The target is an EVE domain-containing protein from Acidobacteriota.

Target sequence: MPNYWFFLTDPEDYHLDELFAKKTEVWDGVLGSVAQKYLGAIRKGDKIIGYHTAPDKCVYAVLEATSEPYQNPELEQKNLVIKLRGVARFKRVVPLAELKANPLLKQMKLFKMFRPIAVSPLTSAEYQEIYRLGGLNSE

Starting nanobody, numbered sequentially rather than by an antibody scheme: EVQLVESGGGLVQPGRSLTLSCAASGSTFDSYNMGWYRQAPGKQRELVAAINDFRTTYADSVKGRFTISRDNAKNSIYLQMNSLRPEDTALYYCARLGAGPRSRIYWGQGTQVTVSS

Predicted starting complex, target first:
């Protein structure tokens, strides 16, 4: 049973379309001790909701971990990275305002933290609701 | 590329107030991951206050005295500093915290705040 995660990326720096174009990529740029702790808990096969920060401010795609977390070989300091692939773009992007207004998502860890953390956990129910909002269910 | 320009620092007496401003340039500055950091001589840079899409955050040492705010139309954040103390003396930096690959922290050049009699 996979775990579920929510990843932030600045679309001006790295747009998730790049991940789909390359099939798999090393995901670096996860800064901060709490985000690094969450990243270290990800396992291969875990599912990820990818979110574009400003100016887009929307969830964009489902991603998947294709590796365990590992030490960034380009850094001497402890900093974990992970390999990801794009699974599917949402048929309909879901704006942040819509996530905040949804009663099934009001308890997301990301909304309760003092600042956005680039990596945060989702419950299975939260993941499935975002997946549905993005238009990926056949119904 | 994001460029950050701080202003509003100066020399003030204890108990007084200052407002710091940080103007960002760039078409993408409607950023929600902005913050104020400070560095006193001989100390490490520390977070003072942050603002994003979800909430504001304050260091314990400034809660109740400092207020961060944002004006997205002006691509600016502000730090209202009330009841200033000598311990608040530091170089104050505006920062934009990126997320994801190729992200980086964008720093301003800093504005000096000195609280002294």
């Amino acid at each position: 049973m996979p775990n579920y995660w929510f990843f932030l990326t600045d679309p001006e720096d790295y747009h998730l379309d790049e991940l789909f174009a390359k099939k798999t990529e090393v995901w670096d740029g996860v800064l901060g001790s709490v985000a690094q702790k969450y990243l270290g808990a990800i396992r291969k096969g875990d599912k990820i909701i990818g979110y574009h920060t400003a100016p887009d401010k929307c969830v964009y795609a489902v991603l998947e971990a294709t590796s365990e977390p590992y030490q960034n070989p380009e850094l001497e300091q402890k900093n974990l990275v992970i390999k990801l692939r794009g699974v599917a773009r949402f048929k309909r992007v879901v704006p942040l305002a819509e996530l905040k207004a949804n009663p099934l998502l009001k308890q997301m860890k990301l909304f309760k933290m003092f600042r956005p953390i680039a990596v945060s956990p989702l419950t299975s129910a939260e993941y499935q609701e975002i997946y549905r909002l993005g238009g990926l269910n056949s119904e | 590329e994001v460029q950050l320009v701080e202003s509003g620092g100066g020399l003030v007496q204890p108990g007084r107030s200052l407002t710091l401003s940080c103007a960002a340039s760039g078409s993408t500055f409607d950023s929600y991951n902005m913050g104020w950091y400070r560095q006193a001589p001989g100390k490490q840079r520390e977070l003072v206050a942050a603002i994003n899409d979800f909430r504001t955050t304050y260091a314990d040492s400034v809660k109740g005295r400092f207020t961060i705010s944002r004006d997205n139309a002006k691509n600016s954040i502000y730090l209202q500093m009330n009841s200033l103390r000598p311990e608040d003396t530091a170089l104050y930096y505006c920062a934009r915290l990126g997320a994801g690959p190729r992200s980086r922290i964008y720093w301003g050049q800093g504005t000096q705040v000195t609280v002294s009699s």

All structures and binding effects described here are predicted by computation, not measured in experiments.

The first variant, Y32K+P101K, scores level with the starting design, which remains the running best. Binder Y32 rests against target A54 and K57, whereas lysine forms salt bridges with target D10 and E12. Binder K101 keeps proline's contacts with target Y14 and W27 and adds a salt bridge to D28. Meanwhile binder R55 and A99 each lose a hydrogen bond, which may offset the new charge pairs.

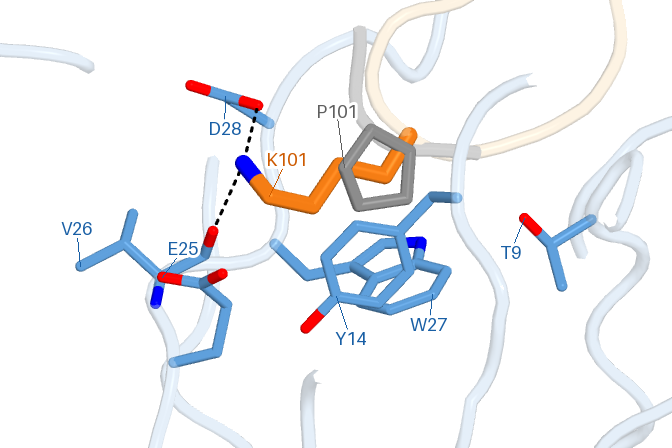
P101K near target Y14, W27 and D28, with the old side chain gray, the new one orange and target residues blue. Only one of the repeated predictions is pictured each time, with dashes for its possible hydrogen bonds; the text follows the consensus of the predictions, so the two can differ.

T28R+R55P is a predicted loss. Binder R28 adds a salt bridge to target E12, which threonine only leans on. However, binder R55 hydrogen-bonds to the backbone of target K112 and M113, and proline, which cannot donate such bonds, merely grazes target K100. Losing that hold probably outweighs the added bridge.

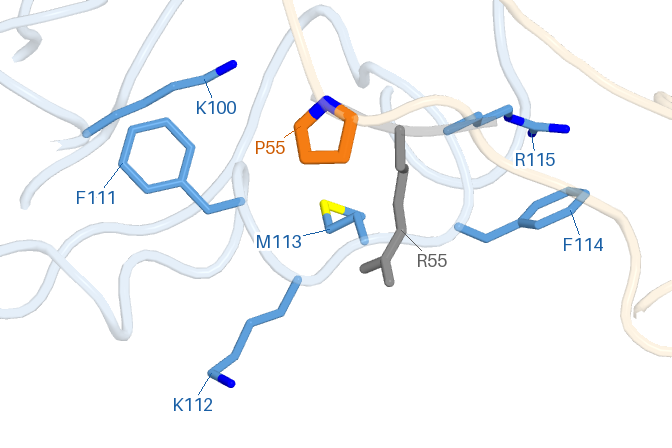
R55P with target K100, K112, M113 and F114.

D53L+A99R scores far below the running best. Originally, binder D53 lies against target L96, while binder A99 touches target L8 and bonds to D10 through its backbone. The variant cannot be placed reliably, so its contacts are unknown. Arginine may be too long for alanine's space, but either swap could be responsible.

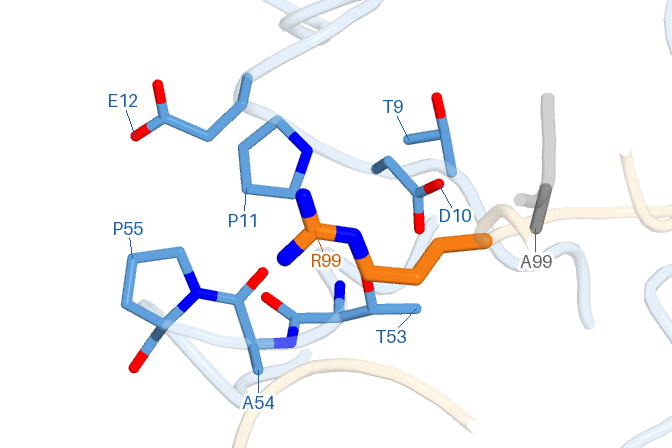
A99R laid onto the earlier design's pose, near target T9, D10 and E12.

F54T+G98T brings a large predicted loss. Binder F54 nestles among target L96, K100, L110 and F111, a mostly hydrophobic patch, while binder G98 only brushes target D10. No dependable pose emerges after the swaps. Threonine plausibly covers the patch poorly, though replacing a flexible glycine could also strain CDR3.

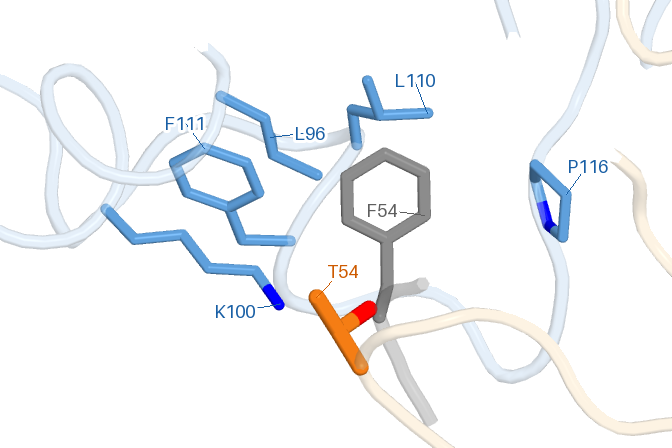
F54T laid onto the earlier design's pose, among target L96, L110 and F111.

With P101Y alone, the design falls far below the running best. Proline's fit against target Y14 and W27 gives way to an uncertain binding mode. Since lysine is accommodated here in the first variant, the likely trouble is tyrosine's bulky, rigid ring rather than a strict need for proline.

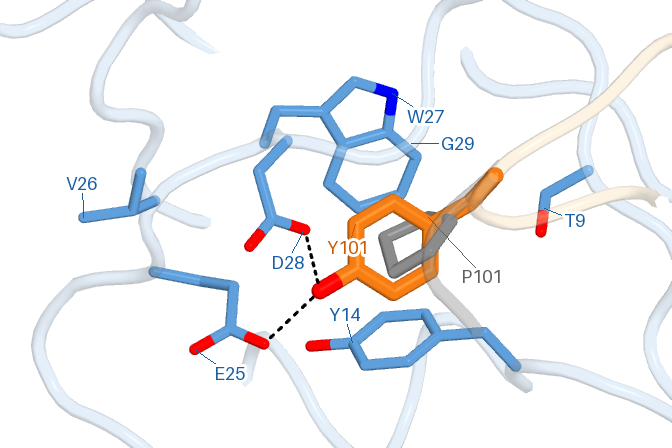
P101Y beside target Y14, W27 and D28.

For A99L+P101W, the predicted loss is large. Both swaps enlarge compact CDR3 residues, one against target L8 and the other against target Y14 and W27, and the resulting pose is unreliable. Crowding is a reasonable inference, though the two effects cannot be separated.

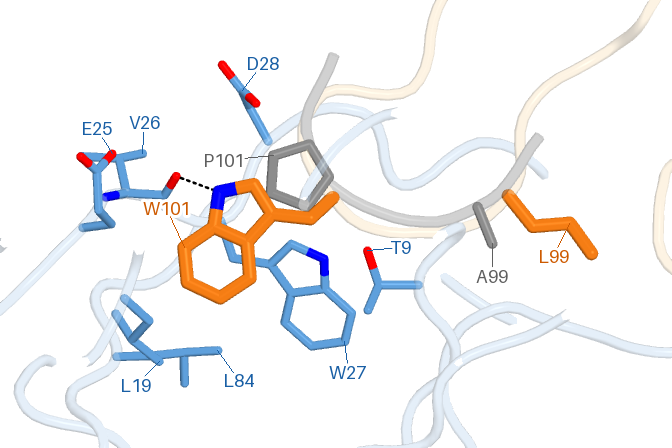
A99L+P101W with target T9, V26 and W27.

Y32K+D53E gives a large predicted gain and becomes the running best. Binder K32 again trades tyrosine's packing for salt bridges to target D10 and E12 and a hydrogen bond to the A54 backbone. Binder E53 keeps aspartate's contacts with target L96 and K100. One methylene longer, it also hydrogen-bonds to target Y51 and the A54 backbone, and lies against target Y51, T53 and K57. Nearby, binder S31 gains a hydrogen bond to target K57.

Because Y32K brings no net gain when paired with P101K, glutamate's longer reach is an attractive explanation. Neither swap is tested alone, however, so the credit belongs to the pair.

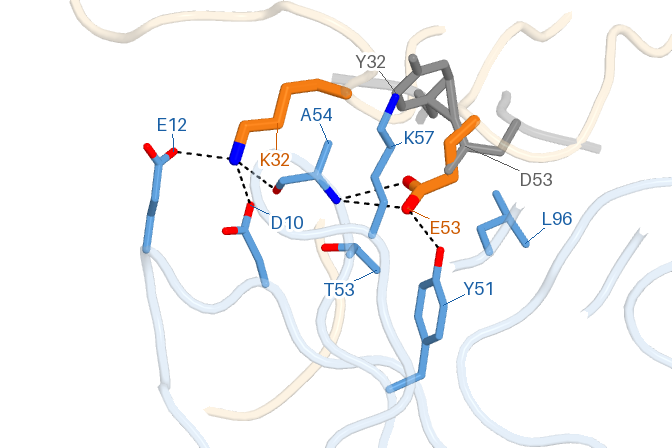
Y32K+D53E among target D10, E12, Y51, A54 and K57.

L97W+S103D lands far below this new running best. Binder L97 grazes target R115, and the larger tryptophan manages only a glancing contact with target P116. Binder S103 sits lightly by target D13, so aspartate there brings two negative charges together. Repulsion and poorly used bulk may both contribute.

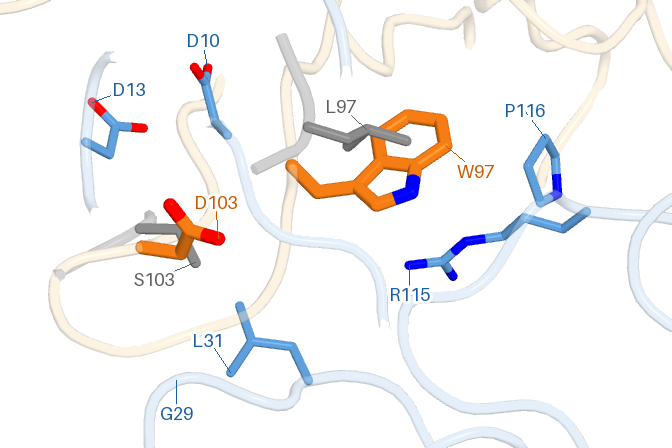
L97W+S103D with target D13, R115 and P116.

S31I produces a predicted loss. The serine hydroxyl hydrogen-bonds to target K57, whereas isoleucine has no polar side-chain group and finds no lasting contact. Binder R102 also ends up near the like charge of target K22. The missing bond is the simplest explanation.

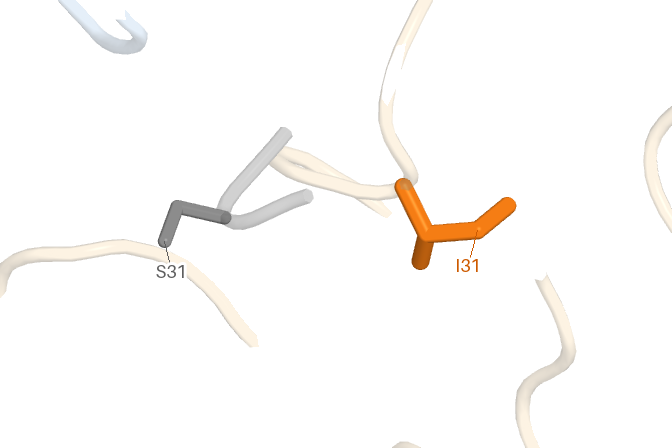
S31I with the old binder laid onto the new pose and no target residue close enough to draw.

N52T scores above the running best and is carried forward with Y32K+D53E. Both asparagine and threonine rest on target P116, so the direct contact does not explain the gain. Elsewhere, binder L47, R55 and L97 gain contacts with target R115, K112 and P116, respectively, although R55 loses a bond to the target L110 backbone. Branched threonine may help seat its neighbors.

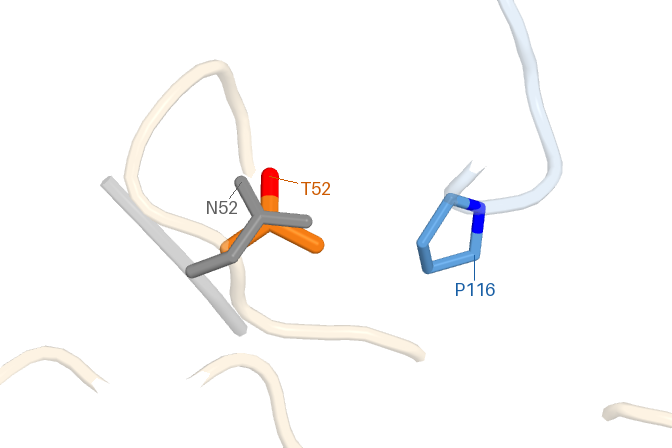
N52T beside target P116.

Y58F leaves the prediction essentially unchanged and is not kept. Either ring only skims target F114, suggesting that the tyrosine hydroxyl does little at the interface.

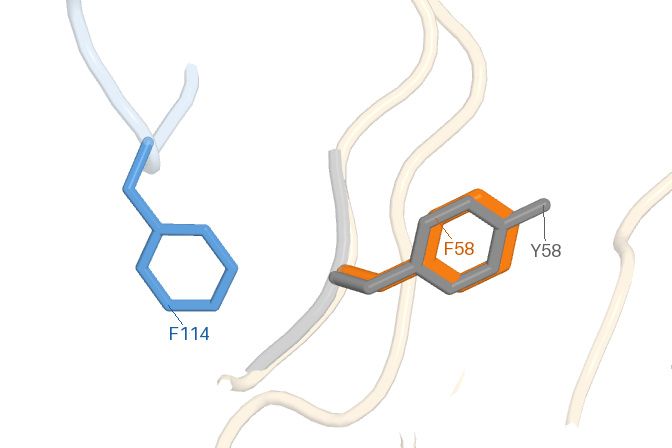
Y58F beside target F114.

A99V+S103D scores below the running best. Binder V99 still touches target L8 and reaches P116, but lacks alanine's contact with target T9 and its backbone bond to D10. Binder D103, like serine, hardly meets target D13, and the bond from binder S31 to target K57 disappears. Either swap could lie behind the loss.

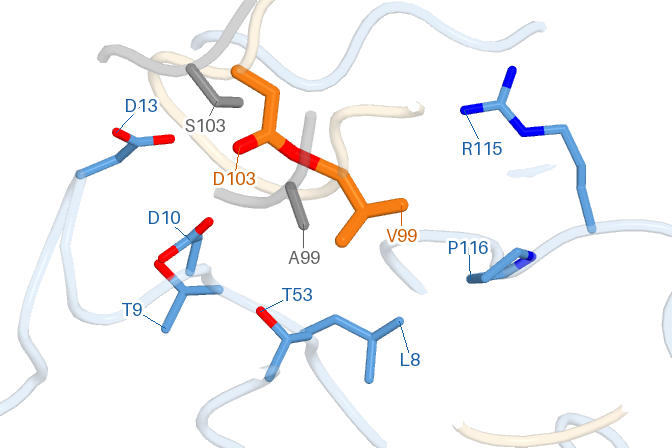
A99V+S103D with target L8, D10, D13 and P116.

A99V+P101K comes out about even, so the running best stands. Valine again gives up the backbone bond to target D10, this time touching target L8 and A118. Lysine retains proline's contacts with target Y14 and W27, bonds to the V26 backbone and pairs with D28. Its slender, flexible chain seems to fit where aromatic rings do not, and may compensate for a cost from valine.

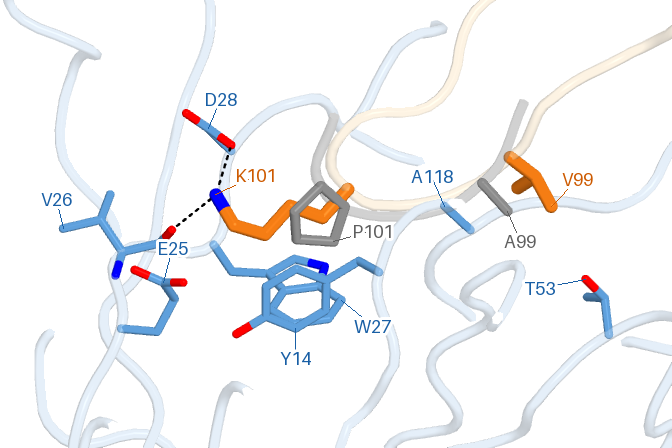
A99V+P101K with target Y14, W27, D28 and A118.

S103D on its own is a predicted loss. Unlike the lightly engaged serine, aspartate bonds to the backbone of target D10, but it also sits near negatively charged target D13. Binder A99 and R102 lose their bonds to the backbone of those two residues, and new salt bridges from binder R96 and R102 apparently do not compensate. Every variant carrying S103D loses ground, suggesting that this acidic loop disfavors another acid.

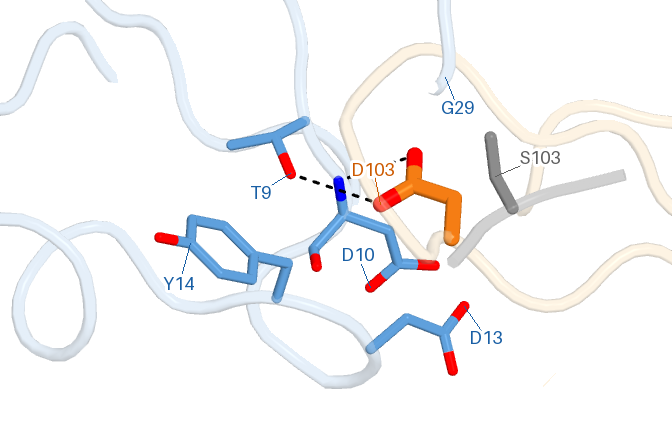
S103D near target D10, D13 and Y14.

E53I drops far below the running best. Glutamate's side chain hydrogen-bonds to target Y51 and the A54 backbone. Isoleucine can make neither bond, and the complex is no longer modelled with confidence. Together with the variant containing D53L, this points to a need for a polar tip here.

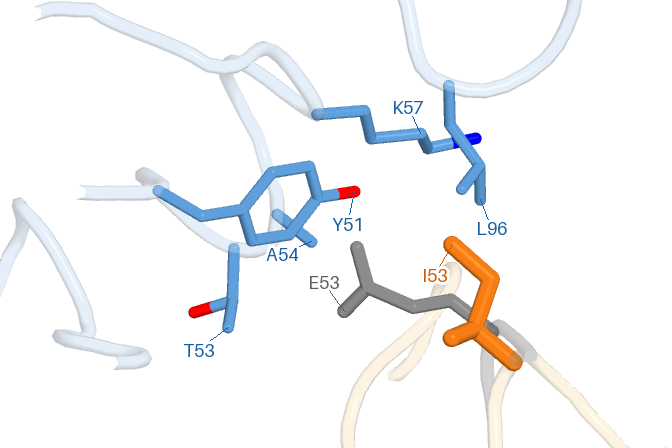
E53I among target Y51, A54, K57 and L96.

R55D causes a large predicted loss. In the running best, arginine hydrogen-bonds to the backbone of target F111, K112 and M113, while the aspartate variant has no trustworthy placement. Backbone carbonyls need donors, and aspartate, like proline earlier, offers none, which probably accounts for the result.

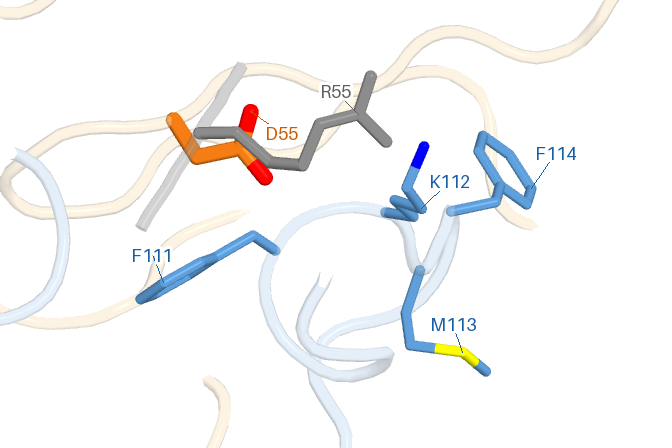
R55D laid onto the earlier design's pose, beside target F111, K112 and M113.

The best design overall carries Y32K+N52T+D53E, a large predicted gain over the start.

Final sequence: EVQLVESGGGLVQPGRSLTLSCAASGSTFDSKNMGWYRQAPGKQRELVAAITEFRTTYADSVKGRFTISRDNAKNSIYLQMNSLRPEDTALYYCARLGAGPRSRIYWGQGTQVTVSS

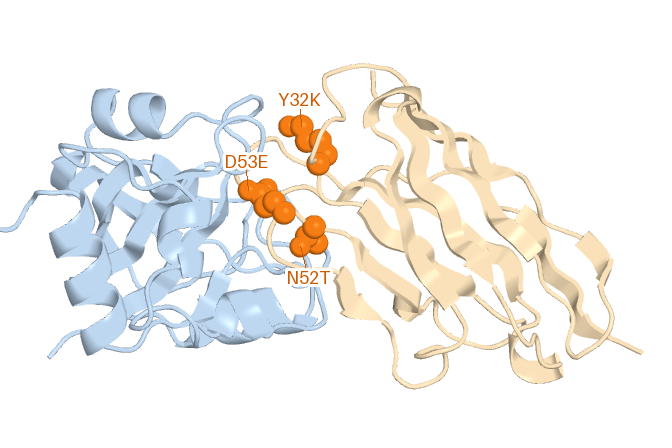
The final complex, with the target pale blue, the binder pale orange and the Y32K+N52T+D53E side chains as orange spheres.

Against this target, the predictions favor a CDR2 with a long acidic side chain at 53 to reach target Y51, a large hydrophobic one at 54 for the patch around target L96, L110 and F111, and arginine at 55 to donate bonds to the target backbone. Threonine is preferred over asparagine at binder 52. In CDR1, they favor a small polar residue at 31 for target K57 and, alongside binder E53, lysine at 32 for target D10 and E12.

CDR3 is modelled to fit well with compact A99 and P101, although valine and lysine together are tolerated. The predictions argue against aromatic bulk at binder 101, an acid at 103, hydrophobic replacements at 31 or 53, and removing the hydrogen-bond donors at 55. They also suggest that an added salt bridge offers little when existing hydrogen bonds are lost along the way.